# Shaping a minibinder for a DUF1905 domain-containing protein

Target, a DUF1905 domain-containing protein: MKFSTTMFQTGNNTGIEVPESVVEALGAGKRPPVNVTVNGYAYRSTIAPMGGQYLIPFSSDKRKETGIGGGDAIEVELTLDTAPRTVEPPEDLAAALAAVPGAAEAFAALSPSRQKAHVTSIEGAKAQETRERRIAKTVAELTS

Starting binder, 63 residues: SFLSLDEVLDILEELKERGKKGESLEELEKEFREAIEESGFDPDELQFYFDVAIKEVRRFRAQ

Structure prediction before any mutation:
Amino acid sequence: MKFSTTMFQTGNNTGIEVPESVVEALGAGKRPPVNVTVNGYAYRSTIAPMGGQYLIPFSSDKRKETGIGGGDAIEVELTLDTAPRTVEPPEDLAAALAAVPGAAEAFAALSPSRQKAHVTSIEGAKAQETRERRIAKTVAELTS
Amino acid sequence: SFLSLDEVLDILEELKERGKKGESLEELEKEFREAIEESGFDPDELQFYFDVAIKEVRRFRAQ
């Protein structure tokens, strides 16, 4: 599903308003998981109904990567995200999980939201020492 | 255990209705930030949803 719109802004936050007809055409309810492409920049997200609108967030990190901001004209493509919900661990986490018996299996058995929480925490570290400490914590929690 | 996105959005709808009934917007934001921390989702994206909801509450109160 493709459409053109203007980047929605409220306060310091930006997002995409999805036409109701597009949500209906996707046919996966009112909170469908989607693959989003905005002017060629691709990411995974979710449509959510909010105050009579259907919205997808466009975070500040994405604004920095793309240069797109509130009020800019955008070309949007949406497809249903039917891919498995497992989260791909970054290479250093994957290596640490592989080094400890049972850890990779334990990580894979977590719900997608639990997997994402660990990955988000690790990737949010600004210092390598902090990143390594968070990786060790994840592995320890899974094997304790 | 971490909250799913659906659970976080359901919490937000409840907070929005409490805001329309006059609860402090500062208290609602604090409670929602706790839900963000329990979810593991991108805080910036969840804050977007909260800001849209608060705009709706402020519009409601201004009528």
């Amino acid at each position: 599903m493709k459409f053109s719109t203007t980047m929605f802004q409220t306060g310091n936050n930006t997002g995409i308003e999805v036409p109701e007809s597009v949500v209906e055409a996707l046919g996966a309810g009112k909170r469908p998981p989607v693959n989003v492409t905005v002017n060629g920049y691709a990411y995974r997200s979710t449509i959510a109904p909010m105050g009579g609108q259907y919205l997808i967030p466009f975070s500040s990190d994405k604004r920095k990567e793309t240069g797109i901001g509130g009020g800019d004209a955008i070309e949007v493509e949406l497809t249903l995200d039917t891919a498995p919900r497992t989260v791909e661990p970054p290479e250093d986490l994957a290596a640490a999980l592989a080094a400890v018996p049972g850890a990779a299996e334990a990580f894979a058995a977590l719900s997608p939201s639990r997997q994402k929480a660990h990955v988000t925490s690790i990737e949010g570290a600004k210092a390598q020492e902090t990143r390594e400490r968070r990786i060790a914590k994840t592995v320890a929690e899974l094997t304790s | 255990s971490f909250l799913s996105l659906d659970e976080v959005l359901d919490i937000l709808e409840e907070l929005k209705e409490r805001g329309k009934k006059g609860e402090s917007l500062e208290e609602l934001e604090k409670e929602f930030r706790e839900a963000i921390e329990e979810s593991g989702f991108d805080p910036d994206e969840l804050q977007f949803y909260f800001d849209v909801a608060i705009k709706e509450v402020r519009r409601f109160r201004a009528q």

The binder's helix 3 lies against the target's strands, placing Phe48 among target residues that include Phe8, Gly15, Leu55 and Pro57. Helix 1 faces the target's Arg31 and Met50, while the binder's N-terminal loop reaches a target helix at Arg114. All structures and changes in binding described here are computed, with no measurement to confirm them.

## Helix 1 and the edges of helix 3

Is the L9F/F41N variant a stronger binder? No, it is predicted to bind about as well. On helix 1, Phe9 keeps leucine's contact with target Arg31 and also reaches Ala48 and Met50, but binder Asp10 loses its salt bridge to Arg31. Loop residue 41 leaves target Lys116 and only grazes Thr120. Gains and losses may cancel, and the starting design stays.

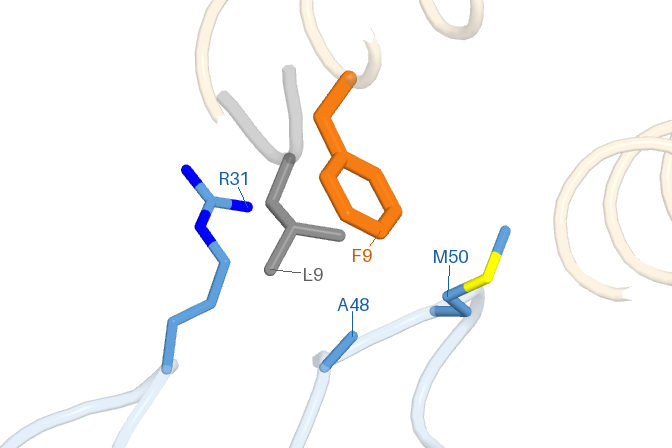
L9F beside target Arg31, Ala48 and Met50, with the old side chain gray, the new one orange and target residues blue. Here and below, any dashes link polar atoms that lie close in one sampled model; some don't hold up in repeat predictions, and the text doesn't count them.

Is it true that D51S would impair recognition of the target? No, recognition is predicted to improve. On helix 3, serine keeps aspartate's hydrogen bond to target Asn13 and adds contact with Thr10, while binder Asp44 also bonds to Asn13. A small, neutral side chain may suit this uncharged patch better. The swap is kept.

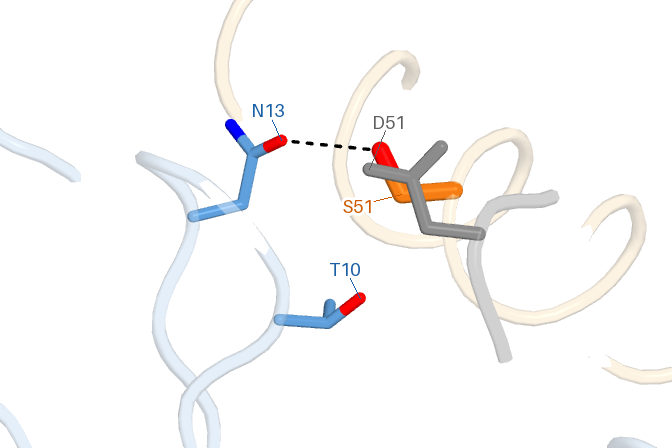
D51S with target Thr10 and Asn13.

How would binding shift if the binder took on D6S/D44E? It is expected to weaken. On helix 1, Ser6 holds target Arg31 by hydrogen bonding but gives up the salt bridge. On helix 3, Glu44 stays against target Ser59 and Ser60 but lets go of Asn13. The lost charge pair is a plausible cause, though neither swap is tested alone. The variant is set aside.

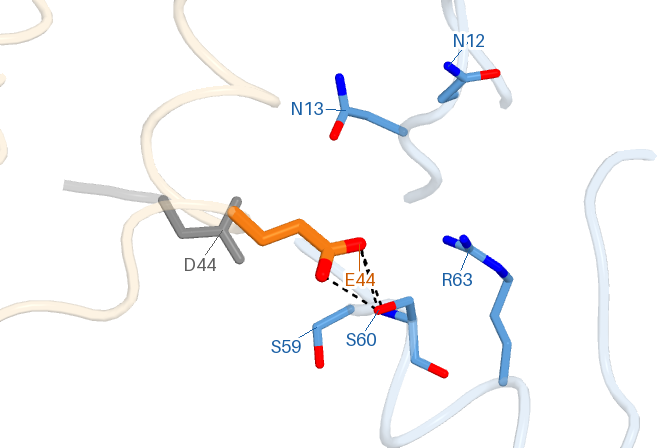
D44E among target Asn13, Ser59, Ser60 and Arg63.

Would you agree that K16Q/D44E beats the best design so far? Yes, it is modelled to bind better. Glu44 behaves as before, and Gln16 on helix 1 brushes target Met50 as well as Gly51. Elsewhere, binder Glu13 gains a salt bridge to target Arg31, and binder Ala53 and Glu56 settle against Met50 and Gly51, respectively. This broader fit may explain the gain, and both swaps carry forward.

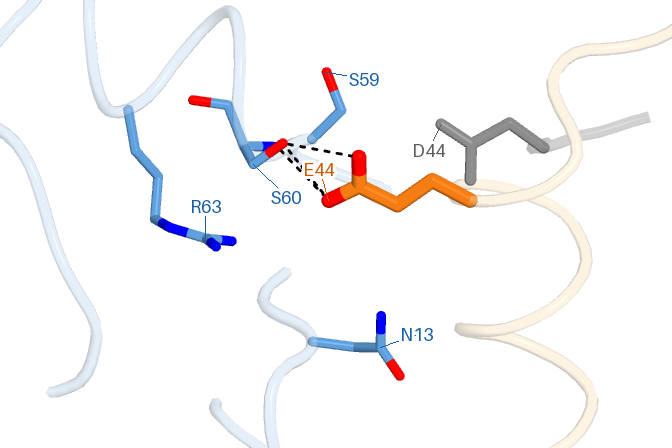
D44E near target Asn13, Ser59 and Ser60.

## Around the start of helix 3

If I introduce E37Q/E44H, does binding go down? Yes, predicted binding drops sharply. Position 37, on helix 2, has no lasting target contact either way. His44 loses glutamate's hold on target Ser59 and Ser60 and merely skims Asn13, while binder Phe48 slips off target Thr10. The two swaps' effects cannot be separated, and neither is kept.

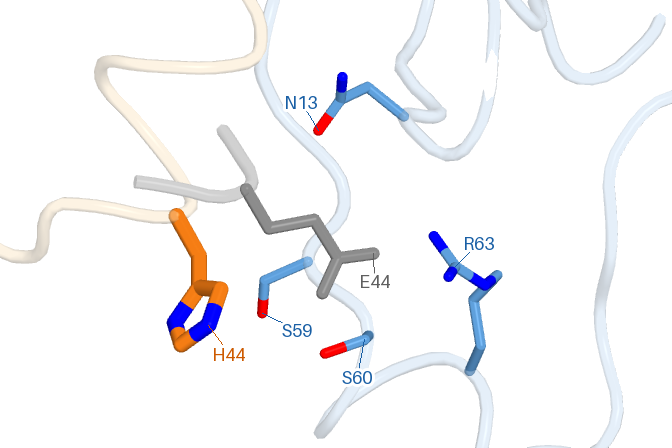
E44H with target Asn13, Ser59, Ser60 and Arg63.

Does E45D make a stronger binder? No, its computed binding is about the same. The shorter acid on helix 3 still rests on target Pro57 but loses the salt bridge to Lys62, suggesting that this bridge adds little. The best design so far is unchanged.

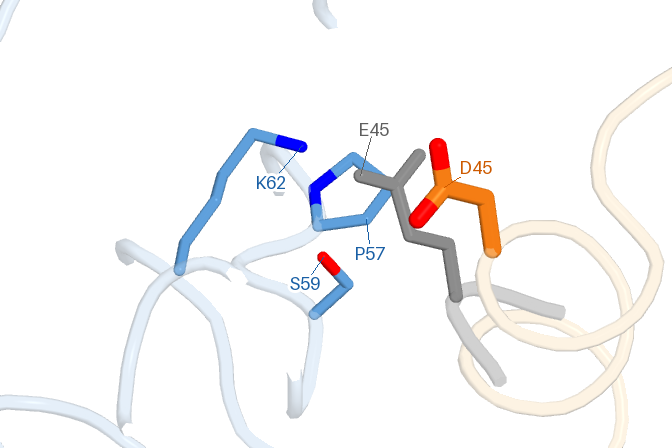
E45D beside target Pro57, Ser59 and Lys62.

Would E44Y impair recognition of the target? No, recognition is predicted to stay steady. Tyrosine gives up the hydrogen bonds to target Ser60 and makes only glancing contact nearby. New contacts elsewhere may compensate: binder Ser1 with target Glu141, Leu9 with target Ala48, and Glu13 with target Met50. Glu44 stays.

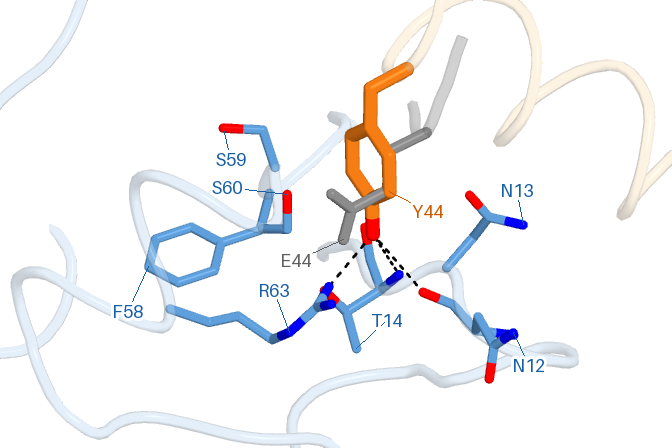
E44Y among target Asn13, Phe58, Ser59 and Ser60.

What would happen to binding with E44F/Q47R, both on helix 3? It is not expected to shift. Phe44 loses the Ser60 bonds too, and Arg47, like glutamine, only brushes target Asn13. The Leu9 and Glu13 contacts appear again, and binder Gln16 bonds to the backbone of target Gly51. Neither swap is adopted. With both tyrosine and phenylalanine tolerated, lost Ser60 bonds alone seem unable to explain the E37Q/E44H result.

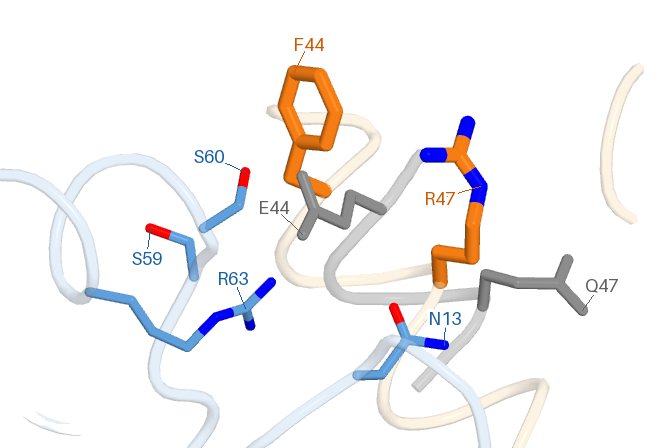
E44F/Q47R near target Asn13, Ser59, Ser60 and Arg63.

Is it fair to say that D42N improves on the best design so far? No, the two are predicted to be about equal. Charged or neutral, this loop residue scarcely meets target Ser59, so its charge probably matters little. Asp42 remains.

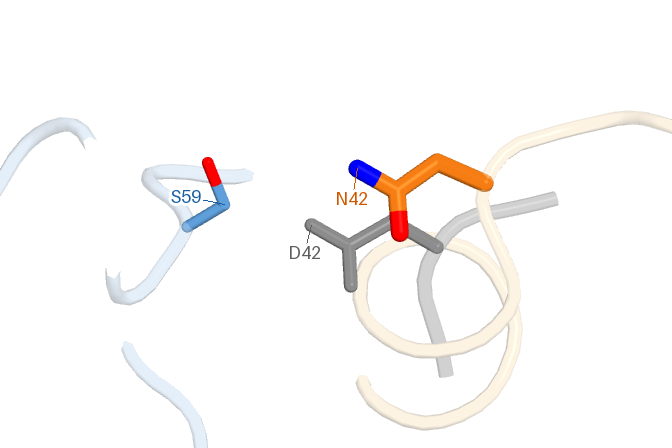
D42N beside target Ser59.

## Facing the target's Arg31 and Met50

So if I introduce L9D, does binding go down? Yes, modelled binding falls steeply. Leucine lies against target Arg31, whereas aspartate contacts Met50 instead. Binder Asp10 and Glu13 lose their salt bridges to Arg31, and Asp6 loses its backbone hydrogen bond. Another acid on this already acidic face of helix 1 may disturb the arrangement while removing nonpolar support. Leu9 stays.

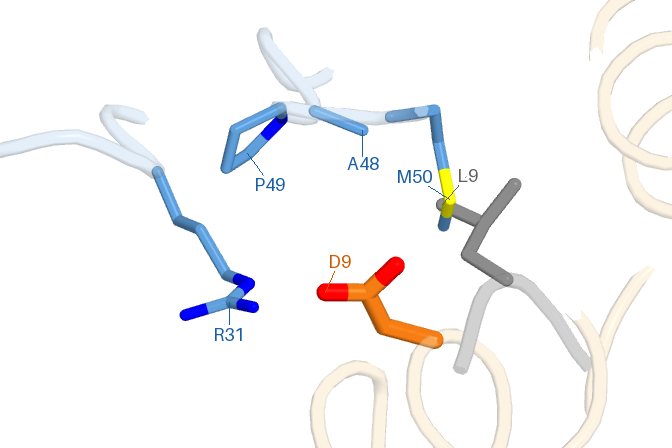
L9D with target Arg31, Ala48, Pro49 and Met50.

Is the E45D/Y49V variant a stronger binder? Yes, it is predicted to be stronger. On helix 3, Val49 trades tyrosine's contacts with target Ala48 and Pro57, and its hydrogen bond to the Thr46 backbone, for contact with Met50. Binder Leu9 reaches Ala48 and Gln16 bonds to target Gly51, although binder Leu12 leaves Met50 and Asp45 again lacks the Lys62 bridge. Because E45D alone changes little, valine is the likelier cause, perhaps letting the helices seat more snugly. Both swaps carry forward.

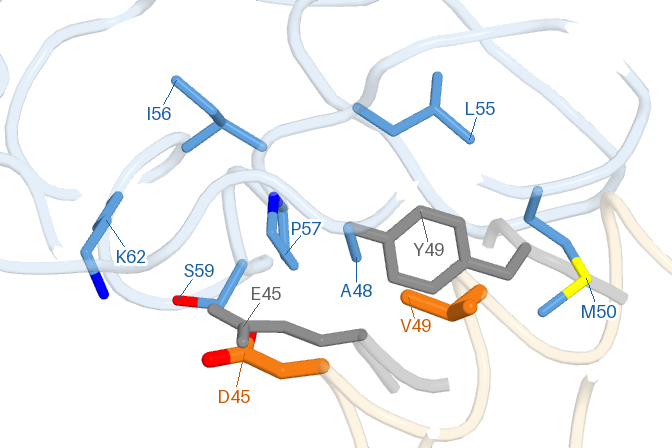
E45D/Y49V among target Ala48, Met50, Pro57 and Lys62.

## The N-terminal end

Is it true that F2W/D6L would impair recognition? Yes, severely, according to the prediction. Before the swaps, Phe2 in the N-terminal loop nestles among target His118, Ser121, Arg134 and Lys137, and Asp6 pairs with target Arg31. The variant cannot be placed reliably, so its contacts are unknown. Extra bulk, lost charge or both could be responsible, and the pair is dropped.

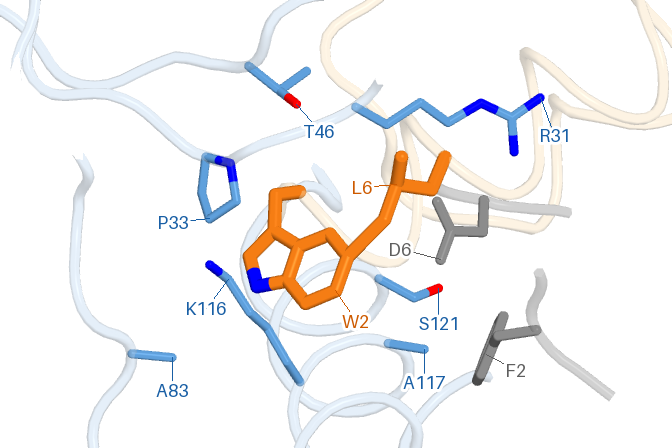
F2W/D6L laid onto the earlier design's pose, near target Arg31, Thr46, Ala117 and Ser121.

How would binding shift with F2M/K55E? It is expected to weaken greatly. Of phenylalanine's partners, Met2 keeps only target Ser121, suggesting that a flexible chain cannot replace the ring. On helix 3, Lys55 grazes target Phe8 and Thr10, and Glu55 only Thr10. Binder Gln16 also loses its bond to Gly51. Either swap could contribute, and neither is kept.

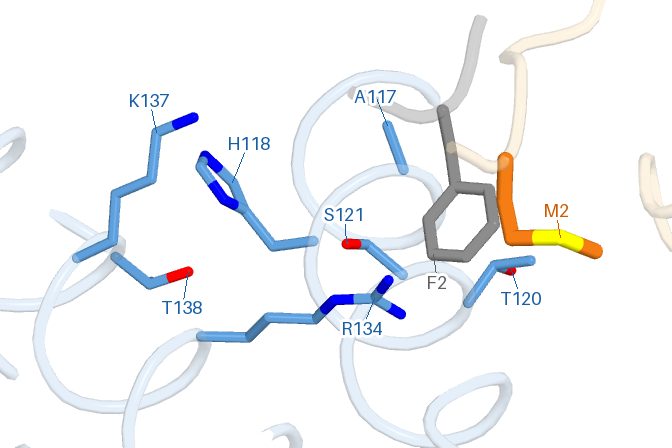
F2M among target His118, Ser121, Arg134 and Lys137.

## Along the helices and a connecting loop

Would you agree that V49F/K55E binds better than the best design so far? No, it is predicted to bind worse. Phe49 reaches target Ala48, Leu55 and Pro57 in place of Met50, while Glu55 remains peripheral. Binder Leu12 regains Met50 and Ser51 bonds to target Asn13, but Leu9 loses Ala48 and Gln16 loses its Gly51 bond. The ring may undo the seating that valine allows. The variant is set aside.

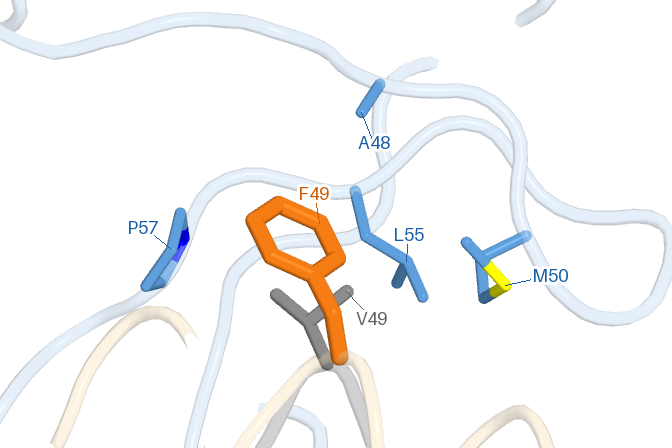
V49F with target Ala48, Met50, Leu55 and Pro57.

If I introduce D10N, does binding go down? Yes, computed binding drops a long way. Asparagine is nearly the same size as aspartate, but it offers target Arg31 only a hydrogen bond in place of a salt bridge. This points to the negative charge as what matters at this helix 1 position. Asp10 stays.

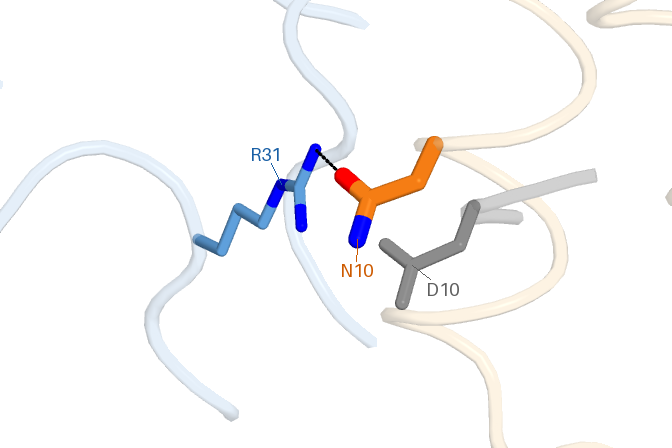
D10N beside target Arg31.

Does E23V give a stronger binder? No, it is modelled to bind about as well. Neither side chain at this loop position has a stable target partner. Binder Val52 loses contact with target Phe8, apparently at little cost, and the swap is not adopted.

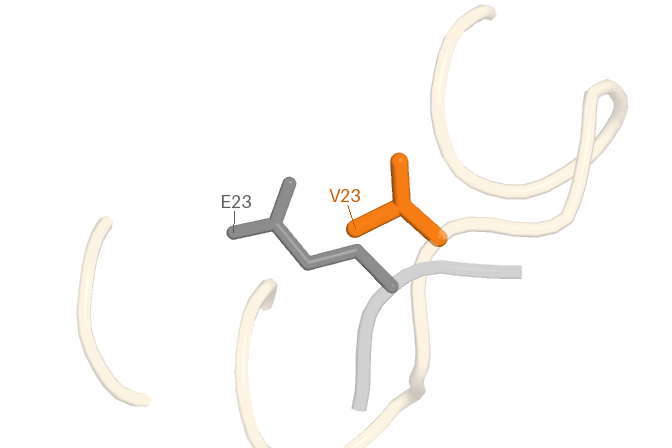
E23V, with no target residue close enough to draw.

Would F48H impair recognition of the target? Yes, predicted recognition suffers badly. From helix 3, Phe48 sits among target Phe8, Thr10, Asn13, Thr14, Gly15, Leu55 and Pro57. With histidine, no dependable binding arrangement emerges. The smaller, more polar ring probably fills this pocket poorly, and Phe48 remains.

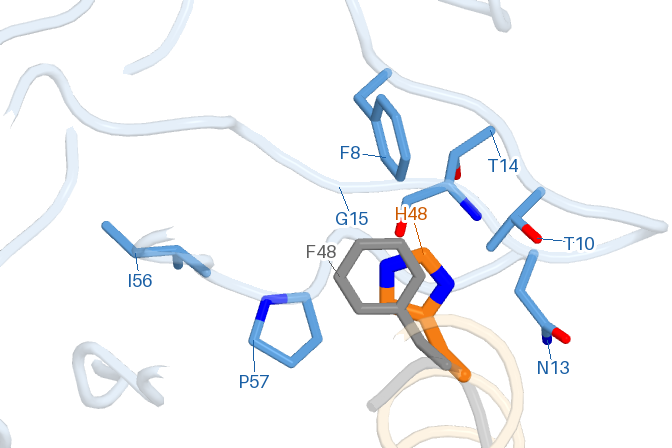
F48H laid onto the earlier design's pose, among target Phe8, Thr10, Gly15 and Pro57.

How would binding shift with V49F alone? It is expected to weaken. The ring again exchanges target Met50 for Ala48, Leu55 and Pro57, and binder Leu12 returns to Met50. Tyrosine and phenylalanine both fare worse than valine, suggesting that bulk is unwelcome here, so Val49 stays. K55E is not needed for this loss, which also makes F2M the likelier source of the F2M/K55E drop.

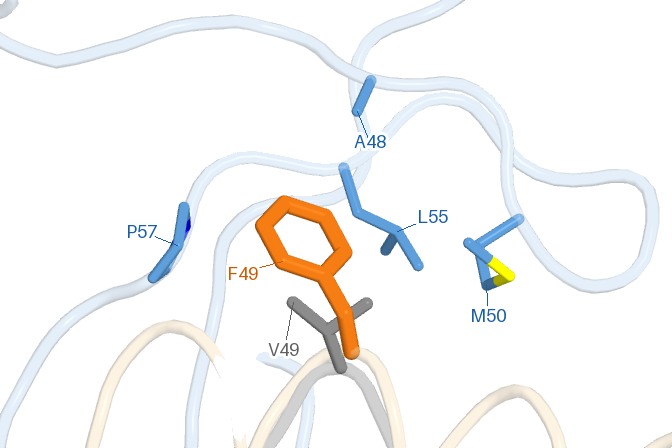
V49F beside target Ala48, Met50, Leu55 and Pro57.

## The whole interface

The best design overall carries K16Q/D44E/E45D/Y49V/D51S and is predicted to bind far better than the start.

Its sequence is: SFLSLDEVLDILEELQERGKKGESLEELEKEFREAIEESGFDPEDLQFVFSVAIKEVRRFRAQ

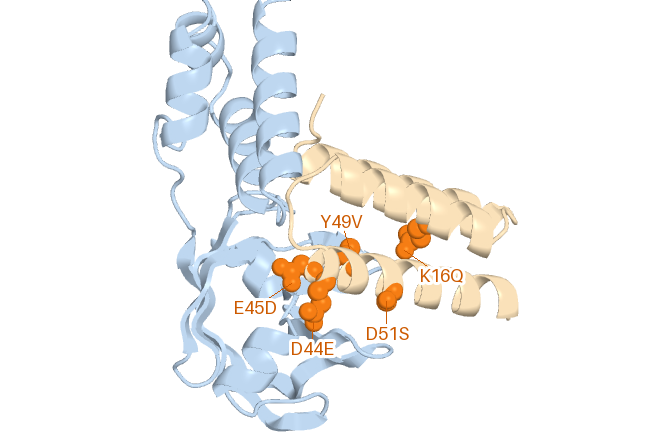
The final complex, with the target pale blue, the binder pale orange and side chains that differ from the start as orange spheres.

The predictions favor two phenylalanine anchors on the binder: Phe48 against the target's strands and, on less direct evidence, Phe2 against its helices. They also favor acids around target Arg31, most clearly Asp10, supported by Asp6 and Glu13, with a nonpolar residue at binder position 9.

On helix 3, compact side chains do best at two positions: valine at 49, against target Met50, and serine at 51, although its contacts do not persist in the final model. Gln16 and Glu44 help as a pair, while positions 23, 42, 44 and 45 tolerate some change.

The predictions argue against neutralizing Asp10, putting an acid at position 9, replacing the anchors or returning an aromatic ring to position 49, where touching more of the target does not bring better computed binding.